A surface that mixes exposed hydrophobic side chains with charged ones poses an awkward problem: a binder must cover the greasy parts without burying charges that have no partner. The surface here belonged to ribosomal protein S18-alanine N-acetyltransferase from Marinomonas, and the binder was a 94-residue miniprotein.

Target sequence: MKVRAACFEDVGAITQLDKEANTHPWGEKLIKEALVSRHNWVIEGSENGQLLAWLTASRILDESELELIVVAPSARRQGYAHKLMLHWLSEMMTASVSHFILEVRESNQAAISLYLQMGFVQVGLRKHYYSSPAEHALLMSRLPEDHIDV

Starting binder: MNAFDAIEKALATDEEVEAEAELKNSPMKVRILLIPSKKGVLALLFYPRLSGGERVLAIRFPRARIEDGLAIIESKKKRGEIDRSGLASLYILQ

Backbone model:
Amino acid sequence: MKVRAACFEDVGAITQLDKEANTHPWGEKLIKEALVSRHNWVIEGSENGQLLAWLTASRILDESELELIVVAPSARRQGYAHKLMLHWLSEMMTASVSHFILEVRESNQAAISLYLQMGFVQVGLRKHYYSSPAEHALLMSRLPEDHIDV
Amino acid sequence: MNAFDAIEKALATDEEVEAEAELKNSPMKVRILLIPSKKGVLALLFYPRLSGGERVLAIRFPRARIEDGLAIIESKKKRGEIDRSGLASLYILQ
């Protein structure tokens, strides 16, 4: 299974994946906005038109924020989230992005463990940031490997 | 007007300038607030998150570098504050 850039024609498949995989689905309108205004990658399944995972991330100047990553329930625990995140980090570093940030539910230990493994560290906490249920958000950042003072 | 013209306007008039801009290589629109002072201009770039709310990126443009008129982009500095490579591509929407 290879990572590829998403295109606008993927909107239907991404919307279906999001409905299946996301506790709080974004819906087609937000997914269309993500496809035109964000950086998007997917992992295709073996079936025609099937998507197993999707990552969308913003970039402004030297920062990139992971805004959503979803993996199909049937495809979990096969390293697809890790593969997408490696691709995101690699592509953005090539584009001179040096700061990577994300927010995650404090209770999401599996995601937090993955992010720690990938070099993210907690840099803050937003009290009661999430709803349904109410929950704190951990702010996590991947530190620059290199920066130059001027 | 590009972002550098807006920065120079804020400094010359000593008035805040607020605008909407597009980043080069991305159709994402950002709102910017340019706050002049004796030391230069503080630029606040607000960009929307798809899940709601905004993030803010703060950029400081020292007066001496603004008066040079261009090289602010490369006189980059502390990590995490600014990679200015994208500023030359901002467009101020009128």

All structures and binding changes came from a computational model, not from measurement. Each variant was built on the best design so far, called the reference. Edited positions always belong to the binder, and the partners they touch to the target.

The first variant was L23E+M28I+Y47R. Leu23, Met28 and Tyr47 all leaned on the target's Ile60, and Met28 also met Arg38. The predicted verdict was stabilizing for binding, and this became the reference. Arg47, on a strand, stayed against Ile60 while forming salt bridges to Glu63 and Glu65. Glu23 hydrogen-bonded to the backbone of Leu61, and Ile28 lay against Arg38 and Ser58. Arginine plausibly suited a hydrophobic spot bordered by acids, although the credit was shared among the edits.

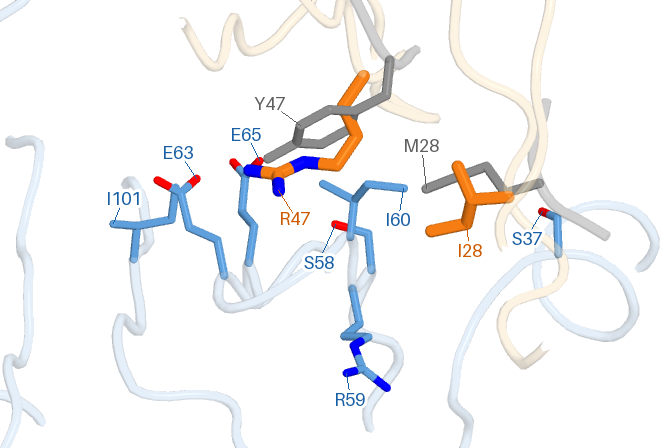
Y47R and M28I near the target's Ser58, Ile60, Glu63 and Glu65, with old side chains gray, new ones orange and target residues blue. Here and below, any dashes link polar atoms that lie close in one sampled model; a bond that most other predictions lack is treated as absent in the text.

R84N changed a loop arginine that rested on Leu61 and paired with Asp62. As far as predicted binding went, it was detrimental. Asn84 only grazed the target, and the binder's Glu23 and Ser26 also lost contacts. A short, neutral amide probably could replace neither arginine's reach nor its charge.

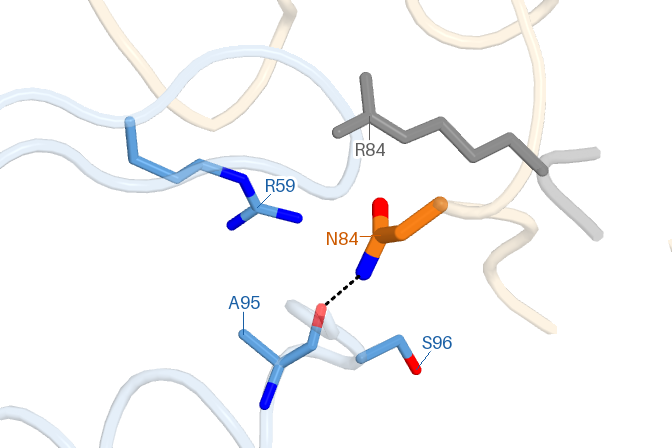
R84N near the target's Arg59, Ala95 and Ser96, with the old binder laid onto the new pose.

In I28Q+P48K, Ile28 had touched Arg38 and Ser58, while Pro48 hydrogen-bonded to Arg38 through its backbone. Modelled binding got better, and both edits were carried forward. Gln28 still met Arg38, and Lys48 kept the backbone bond. No new contact explained the gain, though lysine may fit a strand more comfortably than proline.

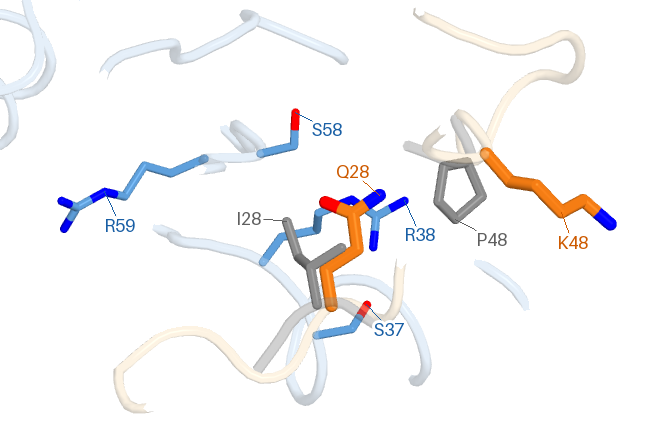
I28Q and P48K beside the target's Ser37, Arg38, Ser58 and Arg59.

R47Y+K48P+L70K restored two starting residues and changed Leu70, which had no steady partner. Arg47 had engaged Ser58, Ile60, Glu63 and Glu65, and Lys48 had bonded to Arg38. The computed verdict was strongly destabilizing. The model could not place the binder reliably, so the cause stayed uncertain. Undoing earlier edits or disturbing the fold with Lys70 could each have contributed.

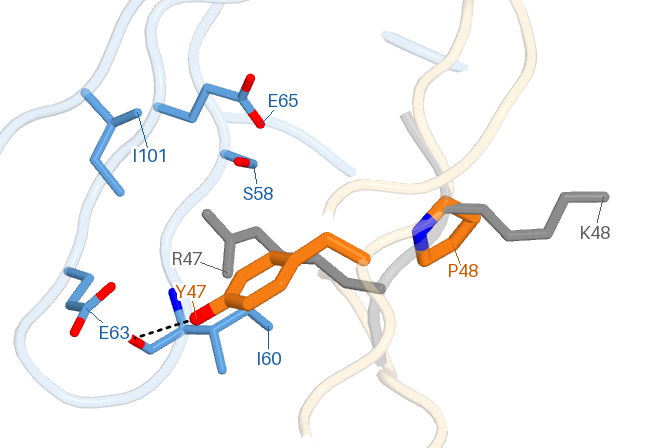
R47Y and K48P with the target's Ser58, Ile60, Glu63 and Glu65.

Next came L50K+L57V+K76P. Leu50, in a loop, nestled among Trp26, Leu30, Glu33, Ala34, Arg38 and Glu67, with a backbone hydrogen bond to Glu67. Leu57 touched Leu61, and Lys76 brushed His99. For predicted binding, the combination was highly detrimental. Again no trustworthy arrangement emerged. Putting a charge into Leu50's partly hydrophobic niche was one plausible cost.

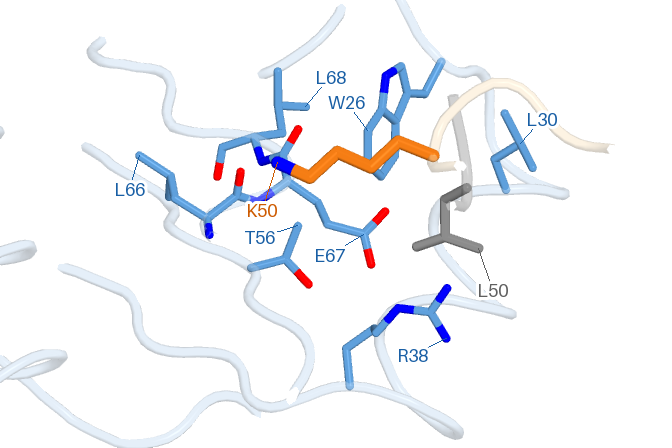
L50K near the target's Trp26, Leu30, Arg38 and Glu67, with the variant laid onto the earlier design's pose.

L44F+R47Y+S89T replaced Arg47, with its salt bridges, alongside Leu44, which had no steady contact, and Ser89, which skimmed Leu61. Binding was predicted to get much worse. Tyr47 kept only Ile60, and neither Phe44 nor Thr89 held the target. The binder's Arg55 swapped Glu103 for Glu63, and its Leu57 left Leu61. Losing the charge at position 47 likely mattered, since tyrosine cannot balance neighboring acids.

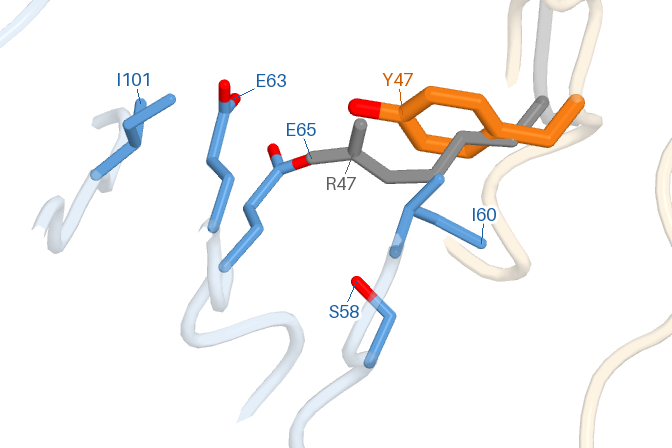
R47Y near the target's Ser58, Ile60, Glu63 and Glu65.

R47K+L50M+S89H altered Arg47 by the acids, Leu50 in its niche and Ser89 at the edge of Leu61. The model's verdict was strongly destabilizing. Met50 reproduced leucine's contacts, and His89 found no partner. Lys47 kept Glu65 but lost Glu63, to which the binder's Arg55 again turned from Glu103. Lysine may have organized the acids less well than arginine's broad guanidinium, but these modest shifts hardly explained so large a loss.

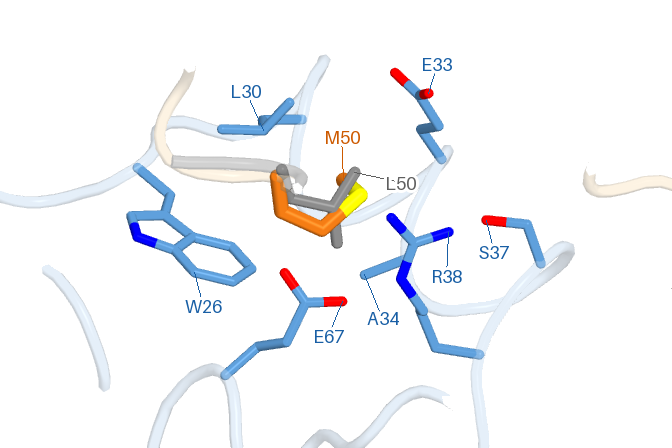
L50M among the target's Trp26, Leu30, Glu33, Ala34, Arg38 and Glu67.

G80L+A88I+L90F involved three strand positions, of which only Leu90 had a steady partner, Leu61. As far as computed binding went, this was beneficial, and it became the reference. Leu80 now reached Leu61, Phe90 covered Leu61 and Asp62, and the binder's Lys78 gained a salt bridge to Asp62. Ile88 made no steady contact. The larger side chains probably shielded the target's loop leucine more fully.

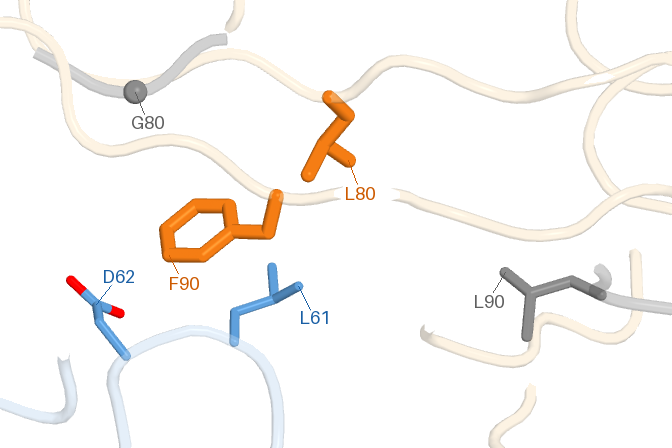
L90F and G80L around the target's Leu61 and Asp62, with the old binder laid onto the new pose.

In L45R+K78R, Leu45 had lain across Ile60 and Leu61, and Lys78 had paired with Asp62. Predicted binding got much worse. Yet Arg45 bridged to Glu63, and Arg78 added Asp146 and His99 while retaining Asp62. Meanwhile, position 45 lost Ile60 and the binder's Leu57 lost Leu61. The extra polar contacts apparently did not repay the lost hydrophobic cover.

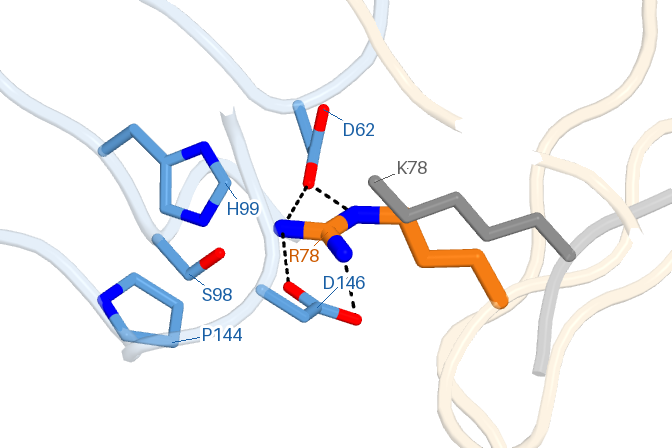
K78R near the target's Asp62, His99 and Asp146.

E23Q+R47K+F90R changed Glu23, which by then paired with Arg59 and touched Leu61, together with Arg47 by the acids and Phe90 over Leu61 and Asp62. The predicted verdict was destabilizing. Gln23 bonded to the target's backbone but lost the salt bridge, and Arg90 had no steady partner. Lys47 retained both glutamates, although the binder's Arg55 lost its own salt bridges. Uncovering Leu61 and weakening the charge network may both have hurt.

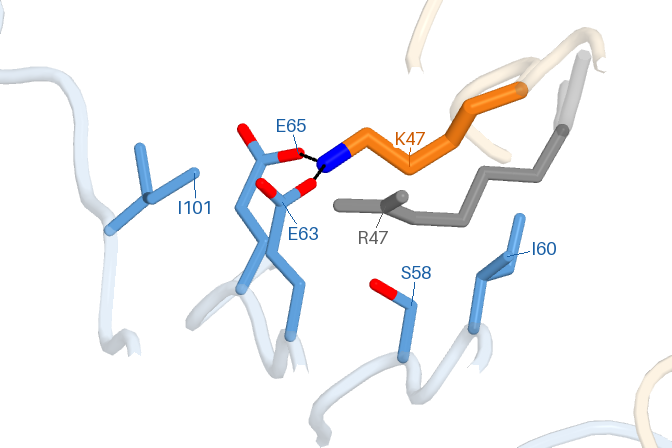
R47K with the target's Ser58, Ile60, Glu63 and Glu65.

P27T+L50W+R55Y replaced Pro27, which lay against Ser37, Arg38 and His39; Leu50, beside Trp26; and Arg55, which touched Ile101 and paired with Glu65 and Glu103. This was expected to be highly detrimental to binding. No reliable complex was found. Tryptophan might have overfilled the niche, and tyrosine could not supply Arg55's charge.

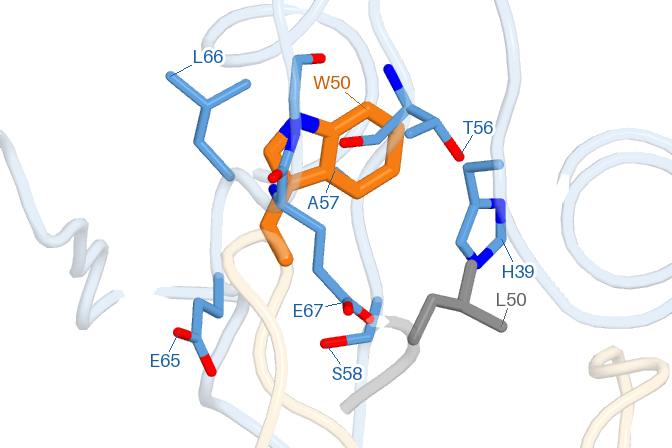
L50W near the target's His39, Thr56, Glu65 and Glu67, with the variant laid onto the earlier design's pose.

In Q28N+L45A+I59F, Gln28 and Ile59 had been only lightly engaged, whereas Leu45 covered Ile60 and Leu61. Modelled binding got much worse. Asn28 bonded to the backbone of Arg59 and Phe59 reached Leu61, but Ala45 scarcely met Ile60, and the binder's Leu57 again left Leu61. As with arginine at position 45, the likely trouble was poorer cover of the hydrophobic patch.

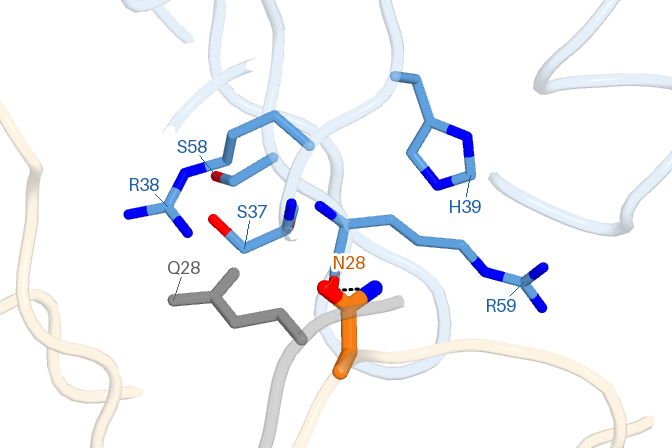
Q28N near the target's Ser37, Arg38, His39, Ser58 and Arg59.

F46I changed a strand residue with no steady target contact. The computed verdict was stabilizing, and the edit was kept. Ile46 made no steady contact either, but the binder's Leu50 gained packing against Glu67 and its Leu57 against Glu63. The effect was presumably indirect, perhaps because a β-branched residue settled the strand carrying the binder's Leu45 and Arg47.

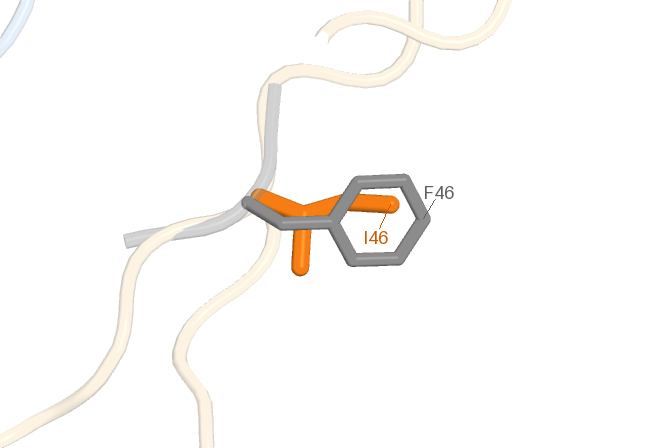
F46I, with no target residue close enough to be drawn.

K39E reversed the charge of a loop residue that had no steady partner. For predicted binding, it was about neutral, and the reference stood. Glu39 likewise stayed clear of the target, probably too distant for its charge to matter.

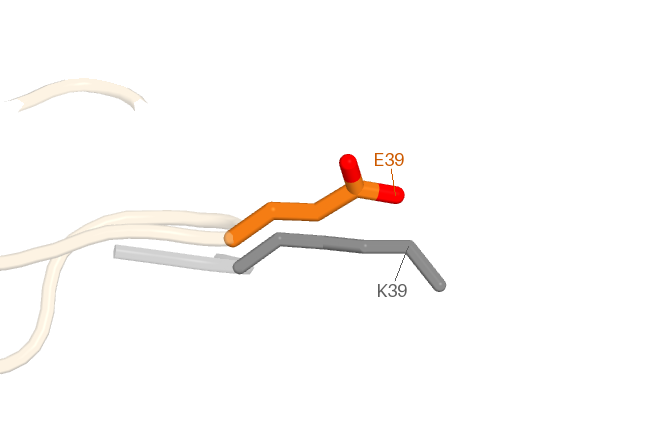
K39E, with no target residue near enough to show.

E16P+S37E+K39E changed three residues that all lacked steady target contacts. Predicted binding stayed roughly where it was, and the edits were not kept. The new residues also remained off the interface. The binder's Leu50 lost its packing against Glu67, suggesting that this contact alone had not explained the F46I gain.

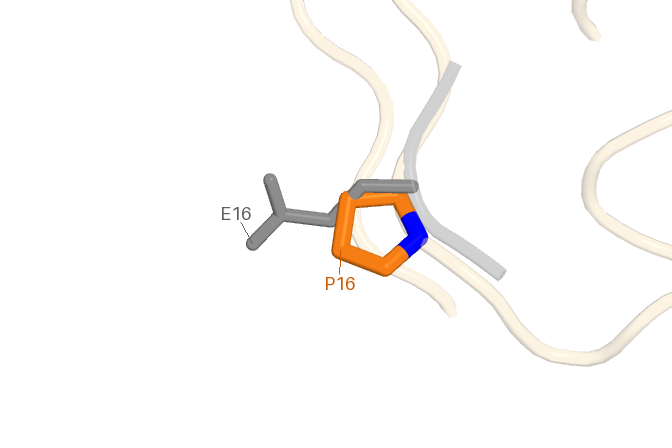
E16P, with no target residue within drawing range.

The best design was therefore the F46I variant, which also carried L23E+M28Q+Y47R+P48K+G80L+A88I+L90F. It was predicted to bind far better than the start, with a confidently modelled interface.

Final binder: MNAFDAIEKALATDEEVEAEAEEKNSPQKVRILLIPSKKGVLALLIRKRLSGGERVLAIRFPRARIEDGLAIIESKKKRLEIDRSGLISFYILQ

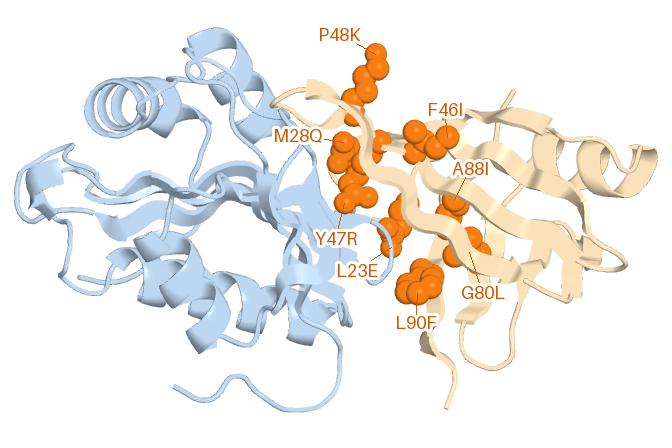
The final complex, with the target pale blue, the binder pale orange and side chains that differ from the start as orange spheres.

The predictions favored covering the target's Ile60 and Leu61 with hydrophobic side chains, supplied by the binder's Val30, Leu45, Leu57, Leu80 and Phe90. Around that patch they favored matched charges: the binder's Arg47 for Glu63 and Glu65, its Arg49 and Arg55 for Glu65 and Glu103, its Lys78 for Asp62, and its Glu23 for Arg59. The binder's Leu50 filled the niche by Trp26, backbone hydrogen bonds reached the target's Arg38 and Glu67, and isoleucine at binder position 46 helped indirectly.

The changes to avoid were shortening the binder's Arg84 to asparagine, shrinking or charging its Leu45, and replacing its Arg47 or Leu50, even conservatively. Only the first was tested alone, so the others remained inferences from combined edits. Added salt bridges did not rescue predicted binding when hydrophobic cover was lost.